User: The target is a bacterial HicA family addiction module toxin: MSERLPALTPQKVIRALLRAGFFIHHVSGSHHILKHPDNPKARVTIAYHTRDLKRGTLSKIIEQSCMSIDEFLNLL
The starting antibody Fv is: VH: EVQLVQSGAEVKKPGASVKVSCKASGYNVTDDDVHWVRQAPGQGLEWIGGIYAAFDYTIYRRKFQGRVTMTADTSTSTVYMELSSLRSEDTAVYYCARKEPYERFYWGQGTLVTVSS VL: DVQVTQSPSSLSASVGDRVTITCRSSQSIEYDFGINLLSWYLHKPGKAPQLLIYEGSNRESGVPDRFSGSGSGTDFTLTISSLQPEDFATYYCMQTYDNLSTFGQGTKVEIK

The predicted pose of the binder on its target:
Amino acid sequence: MSERLPALTPQKVIRALLRAGFFIHHVSGSHHILKHPDNPKARVTIAYHTRDLKRGTLSKIIEQSCMSIDEFLNLL
Amino acid sequence: EVQLVQSGAEVKKPGASVKVSCKASGYNVTDDDVHWVRQAPGQGLEWIGGIYAAFDYTIYRRKFQGRVTMTADTSTSTVYMELSSLRSEDTAVYYCARKEPYERFYWGQGTLVTVSS
Amino acid sequence: DVQVTQSPSSLSASVGDRVTITCRSSQSIEYDFGINLLSWYLHKPGKAPQLLIYEGSNRESGVPDRFSGSGSGTDFTLTISSLQPEDFATYYCMQTYDNLSTFGQGTKVEIK
Repeated sequence: MSERLPALTPQKVIRALLRAGFFIHHVSGSHHILKHPDNPKARVTIAYHTRDLKRGTLSKIIEQSCMSIDEFLNLL
Repeated sequence: EVQLVQSGAEVKKPGASVKVSCKASGYNVTDDDVHWVRQAPGQGLEWIGGIYAAFDYTIYRRKFQGRVTMTADTSTSTVYMELSSLRSEDTAVYYCARKEPYERFYWGQGTLVTVSS
Repeated sequence: DVQVTQSPSSLSASVGDRVTITCRSSQSIEYDFGINLLSWYLHKPGKAPQLLIYEGSNRESGVPDRFSGSGSGTDFTLTISSLQPEDFATYYCMQTYDNLSTFGQGTKVEIK
């Protein structure tokens, strides 16, 4: 069963990660670096722009967050 | 050049609140993150907190948690910092600063807040 | 919280002198690939602080090349190679690691 990710901008993804307890560690160029205080392995890098993220990029972000796709989608 | 213009000086009594505005010119406030820093007379710079308007996200230094509120009005490109339960030690010049990539701060002109009885 | 300590607290110098100010953080503020989350600001009474150096060693656009930053991890240095009359001010380092900003206590550079 294929999981279908919605079209999401970096802004929407960052808001979702913040709801999950991530924080913005710092910004380098367009890259927003997000970390989670309770999970050192969760390190997410998001290039900020106004367009929807490509499917592969969004899938990689969710993987970096150490969340399941369902957990992530519940934060939208 | 991007400019941050702050509201004018304020005189307050202990126990009151103050709300300082910081208006961005030439761009929308949702383009940048805004931080607040103060300097009391004879003291160094002290970071208060920041607002990431694009993400509806605020972070406050622990010392100010519960007394400070930062808000943004995207329609006017203005950010506000409200500090409540003022004490004489809150007398300071309050700066807003735009945070750009690479953690670079660009500062407004400052707002003197004087707390006296 | 990460604390940063500047040294010296003040110094007296003449125009043309080489000035060195140090900033030490209570823990490493280096992020991956040598990105040091430390910046330097110049501050004069009645004026807004002015950015000089970001990420430890990068000079901001429009800042004269007599200003340079160096160091990594916990130990950082601001150097003014030949002090000019407009350089008498208070200097601050600032760290921004873990989304928290902390300033050093400042270094006042005064005319001798």
How does it sit?

Expert: All structures and binding effects here come from computation rather than measurement. Numbering is sequential along each chain; binder residues carry VH or VL, and unprefixed residues are the target's.

The binder lies along the target strand from F23 to S28, with both CDR3 loops hydrogen-bonding to its backbone. VH F55 nestles between strand and helix residues, while VH D56 and VL D32 form salt bridges with R15 and R43.

User: The first round is VH Y57M + VL N99D. The tyrosine touches L18; the asparagine touches F23 and bonds to the backbone of I24 and H25. What is the verdict?

Expert: Unfavourable; predicted binding falls sharply, with no reliable pose. Aspartate lacks asparagine's side-chain hydrogen-bond donor and methionine lacks a flat ring, so either could contribute.

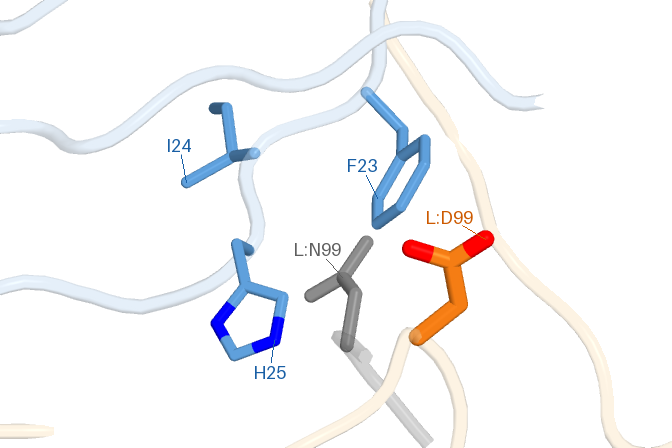
VL N99D overlaid on the earlier pose near F23, I24 and H25, with the old side chain gray, the new orange and target residues blue. Each close-up shows one of several predicted models, with close polar atoms joined by dashes; the description keeps to bonds found in a majority of the models.

User: Next is VH A53P + VL N99G, replacing an alanine without steady contacts and that same asparagine. Does binding improve?

Expert: Yes, predicted binding improves, making this the incumbent. Glycine keeps the backbone bond to H25, proline grazes R15, and VH Y57 gains contact with I24. Glycine may ease the backbone pairing, or proline may steady its loop.

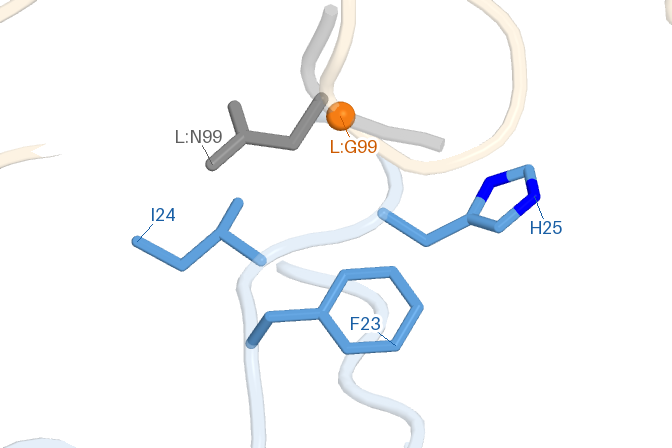
VL N99G beside F23, I24 and H25.

User: VL Y31I + VL D32G changes a tyrosine contacting H25, H26, I33 and R43, and the aspartate paired with R43. Up, down or flat?

Expert: Down, steeply, in the prediction, and the placement is uncertain. Losing both a hydrogen bond and a salt bridge to R43, along with ring packing, is a plausible cause.

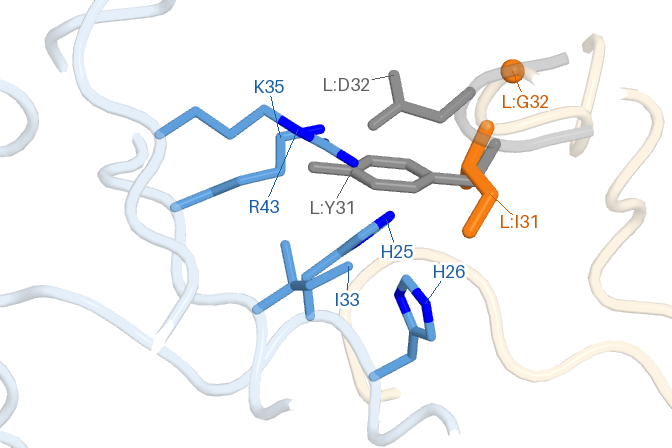
VL Y31I + VL D32G near H25, H26, I33 and R43.

User: VH F55 touches Q11, I14, R15, L18, I24, H32 and Y48. VH Y102 pairs backbones with V27 and rests against S28 and G29. Is VH F55I + VH Y102P stronger than the incumbent?

Expert: No, it is predicted to be far weaker, without a dependable pose. Isoleucine probably underfills the pocket, and proline restricts the backbone and removes its amide hydrogen.

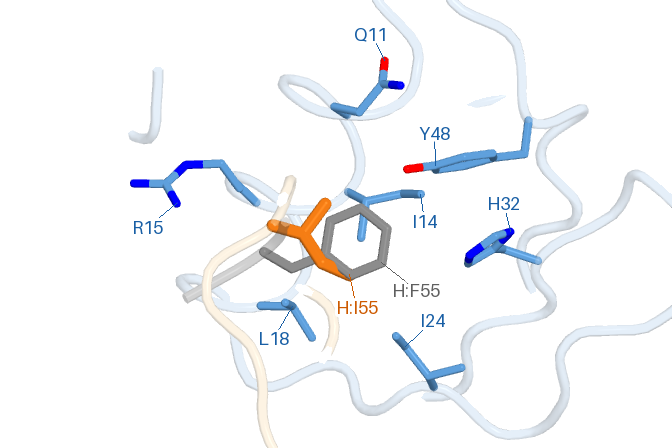
VH F55I among I14, L18, I24 and Y48.

User: VH Y57 now touches L18 and I24, while VH E103 meets H26 and bonds to the V27 backbone. Is VH Y57I + VH E103S a better binder?

Expert: No, it is modelled as much poorer, with contacts unresolved. Serine may be too short to reach V27, and branched isoleucine may fit worse than the ring.

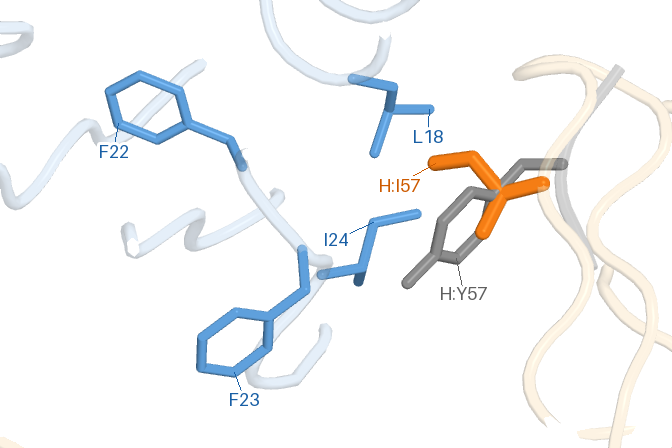
VH Y57I overlaid on the earlier pose near L18 and I24.

User: What is the verdict on VH F55E + VL G99V, changing the pocket phenylalanine and the glycine bonded to H25?

Expert: Unfavourable; computed binding drops greatly, and no clear pose emerges. Burying a charge among I14, L18 and I24 is probably costly, and valine may distort the backbone pairing.

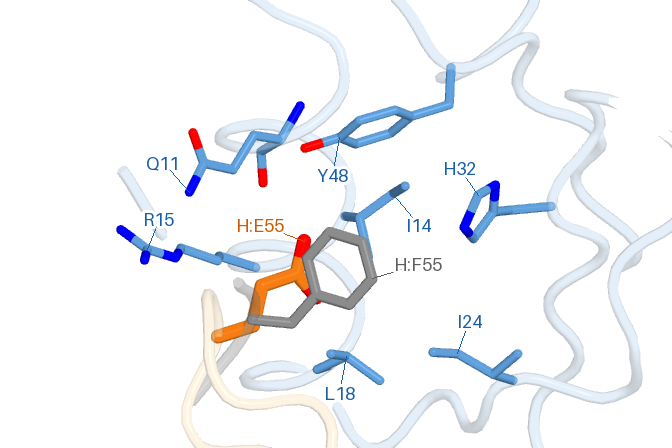
VH F55E overlaid on the earlier pose among I14, R15, L18 and I24.

User: VH P101A + VL D32G replaces the proline against G29 and the aspartate paired with R43. Does binding improve?

Expert: No, predicted binding declines severely, leaving the interface uncertain. Both variants lacking this aspartate fare badly, suggesting the salt bridge matters, though alanine could also loosen CDR-H3.

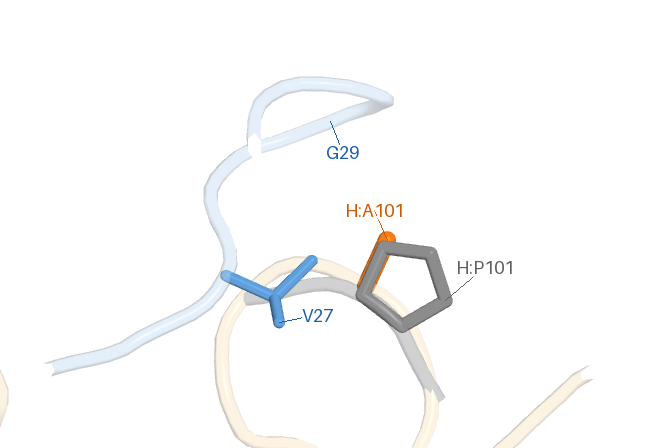
VH P101A overlaid on the earlier pose near V27 and G29.

User: VH Y102G + VH E103G removes the side chains lying along H26 to G29. Up, down or flat?

Expert: Far down, as modelled, with no trustworthy placement. Adjacent glycines may make the loop too flexible, and glutamate's bond to V27 is no longer possible.

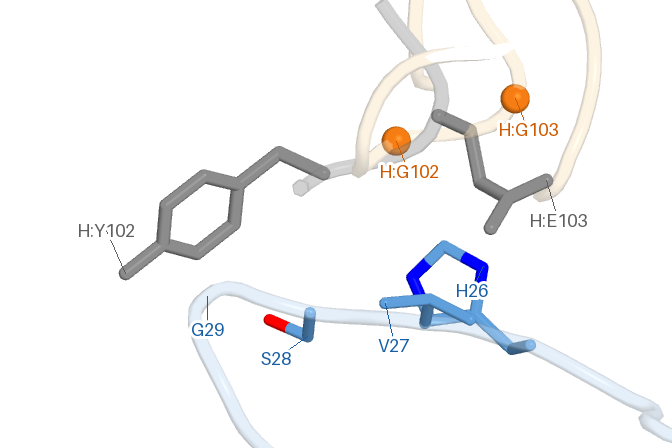
VH Y102G + VH E103G beside H26, V27, S28 and G29.

User: VH Y102G + VL S101P changes the tyrosine against S28 and G29, and a serine without steady contacts. Is it stronger than the incumbent?

Expert: Yes, it is predicted to be stronger, and both edits carry forward. Glycine retains the V27 backbone bond, VL E55 gains a hydrogen bond to S28, and VH Y57 loses I24. Removing the ring may open access to S28, while proline, still without steady contacts, may stiffen CDR-L3. This also casts suspicion on VH E103G in the previous round.

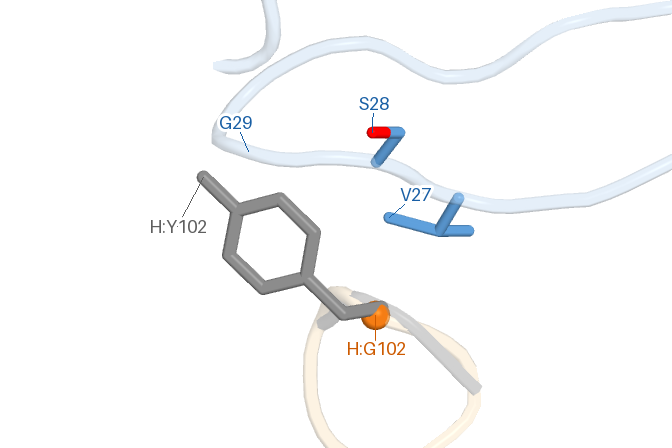
VH Y102G beside V27, S28 and G29.

User: VH P101 now rests on V27 and G29, and VL T96 brushes H25. Is VH P101T + VL T96H a better binder?

Expert: No, it is expected to be far poorer, and its pose is unreliable. Threonine may relax a shape that proline holds, or histidine may crowd H25.

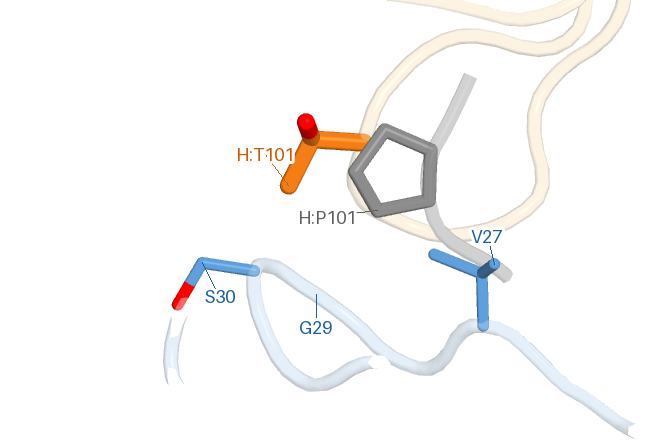
VH P101T near V27, G29 and S30.

User: VH N28 has no steady contact; VL D98 touches F23 and hydrogen-bonds to H25. What is the verdict on VH N28T + VL D98E?

Expert: Favourable; predicted binding rises, giving a new incumbent. Glutamate keeps the packing against F23 and H25 and the backbone bond, but loses the side-chain bond to H25. Threonine makes no steady contact, so the contacts do not explain the gain.

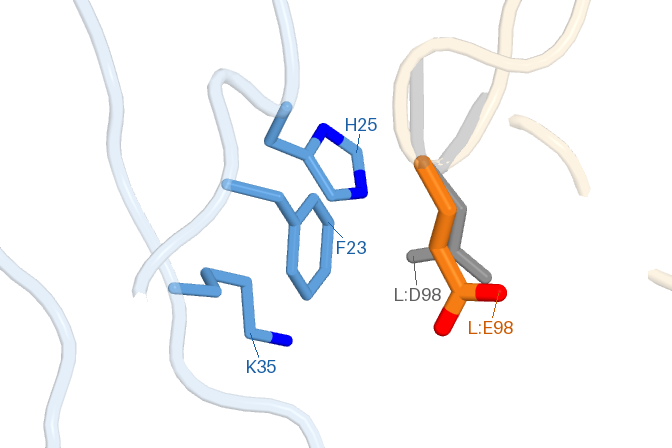
VL D98E near F23, H25 and K35.

User: VH G102 bonds to V27, and VL Y31 now touches H25, H26, I33 and K35. Does VH G102L + VL Y31N improve binding?

Expert: No, computed binding declines sharply, with no settled pose. Asparagine probably cannot cover the ring's broad patch, and leucine might obstruct VL E55's approach to S28.

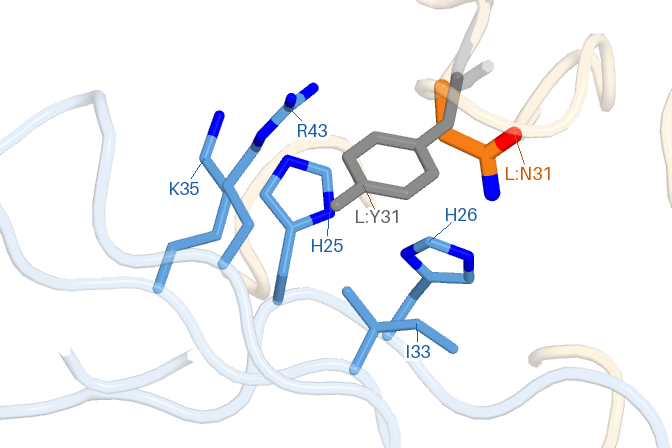
VL Y31N overlaid on the earlier pose near H25, H26, I33 and K35.

User: VH D56S + VH Y57L changes the partners of R15 and L18. Up, down or flat?

Expert: Down by a wide predicted margin, with uncertain contacts. Neutral serine cannot form the salt bridge, and leucine may pack less well than a flat ring.

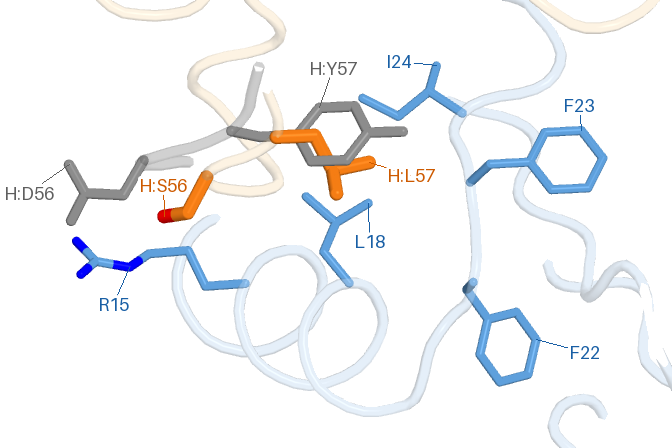
VH D56S + VH Y57L overlaid on the earlier pose near R15, L18 and I24.

User: VH F55T + VL Y31W changes the ring in the pocket and the ring over H25 and I33. Is it stronger?

Expert: No, much weaker by prediction, and it cannot be placed reliably. Small, polar threonine likely leaves the pocket partly empty, so tryptophan's own effect is unclear.

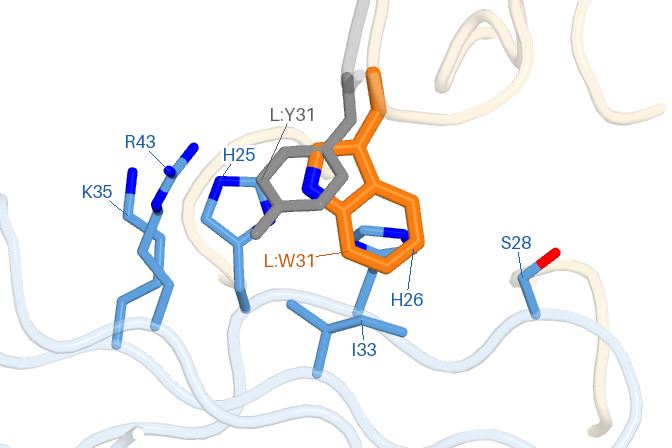
VL Y31W overlaid on the earlier pose near H25, H26, I33 and K35.

User: VH A54V + VH F55H alters the alanine whose backbone bonds to Q11, plus the pocket phenylalanine. Is this a better binder?

Expert: No, it is modelled as far poorer, without a convincing pose. Histidine is aromatic but perhaps too polar here, and valine may crowd Q11.

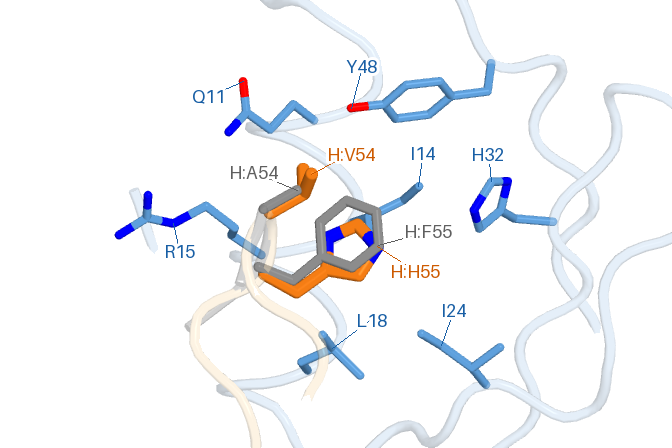
VH A54V + VH F55H overlaid on the earlier pose near Q11, I14, L18 and I24.

User: VH Y52 leans on I24, and VL G99 pairs backbones with H25. What is the verdict on VH Y52G + VL G99I?

Expert: Unfavourable; expected binding falls a long way, and the contacts are unresolved. Glycine probably leaves I24 less covered, while isoleucine, branched like valine, may strain the pairing.

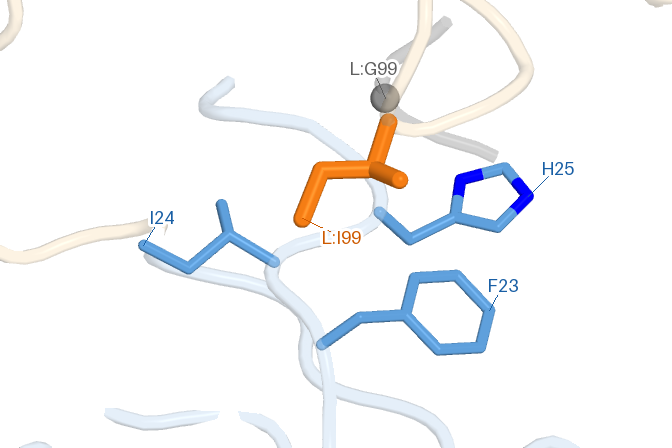
VL G99I overlaid on the earlier pose near F23, I24 and H25.

User: Which design is best overall?

Expert: The incumbent, carrying VH N28T + VH A53P + VH Y102G + VL D98E + VL N99G + VL S101P. It has a confidently modelled interface and is predicted to bind far better than the start.

Its sequence is: VH: EVQLVQSGAEVKKPGASVKVSCKASGYTVTDDDVHWVRQAPGQGLEWIGGIYPAFDYTIYRRKFQGRVTMTADTSTSTVYMELSSLRSEDTAVYYCARKEPGERFYWGQGTLVTVSS VL: DVQVTQSPSSLSASVGDRVTITCRSSQSIEYDFGINLLSWYLHKPGKAPQLLIYEGSNRESGVPDRFSGSGSGTDFTLTISSLQPEDFATYYCMQTYEGLPTFGQGTKVEIK

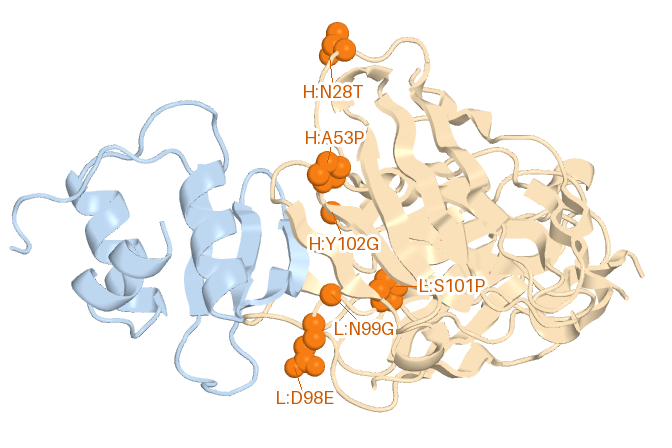
The final complex, with the target pale blue, the binder pale orange and side chains differing from the start as orange spheres.

User: What does this target want from a binder?

Expert: The predictions favour a nonpolar ring at VH F55, with tyrosines at VH Y52, VH Y57 and VL Y31 covering I24, L18 and the patch around H25. They favour acidic partners for R15 and R43 at VH D56 and VL D32, and glutamates at VH E103, VL E55 and VL E98 along the strand. Where backbones pair with H25 and V27, the best design uses VL G99 and VH G102, the latter beside rigid VH P101.

They disfavour smaller or polar replacements in the pocket, branched side chains at VL G99, and removing the salt bridges, VH P101 or VH E103. Because every round pairs its edits, each single-position preference remains an inference.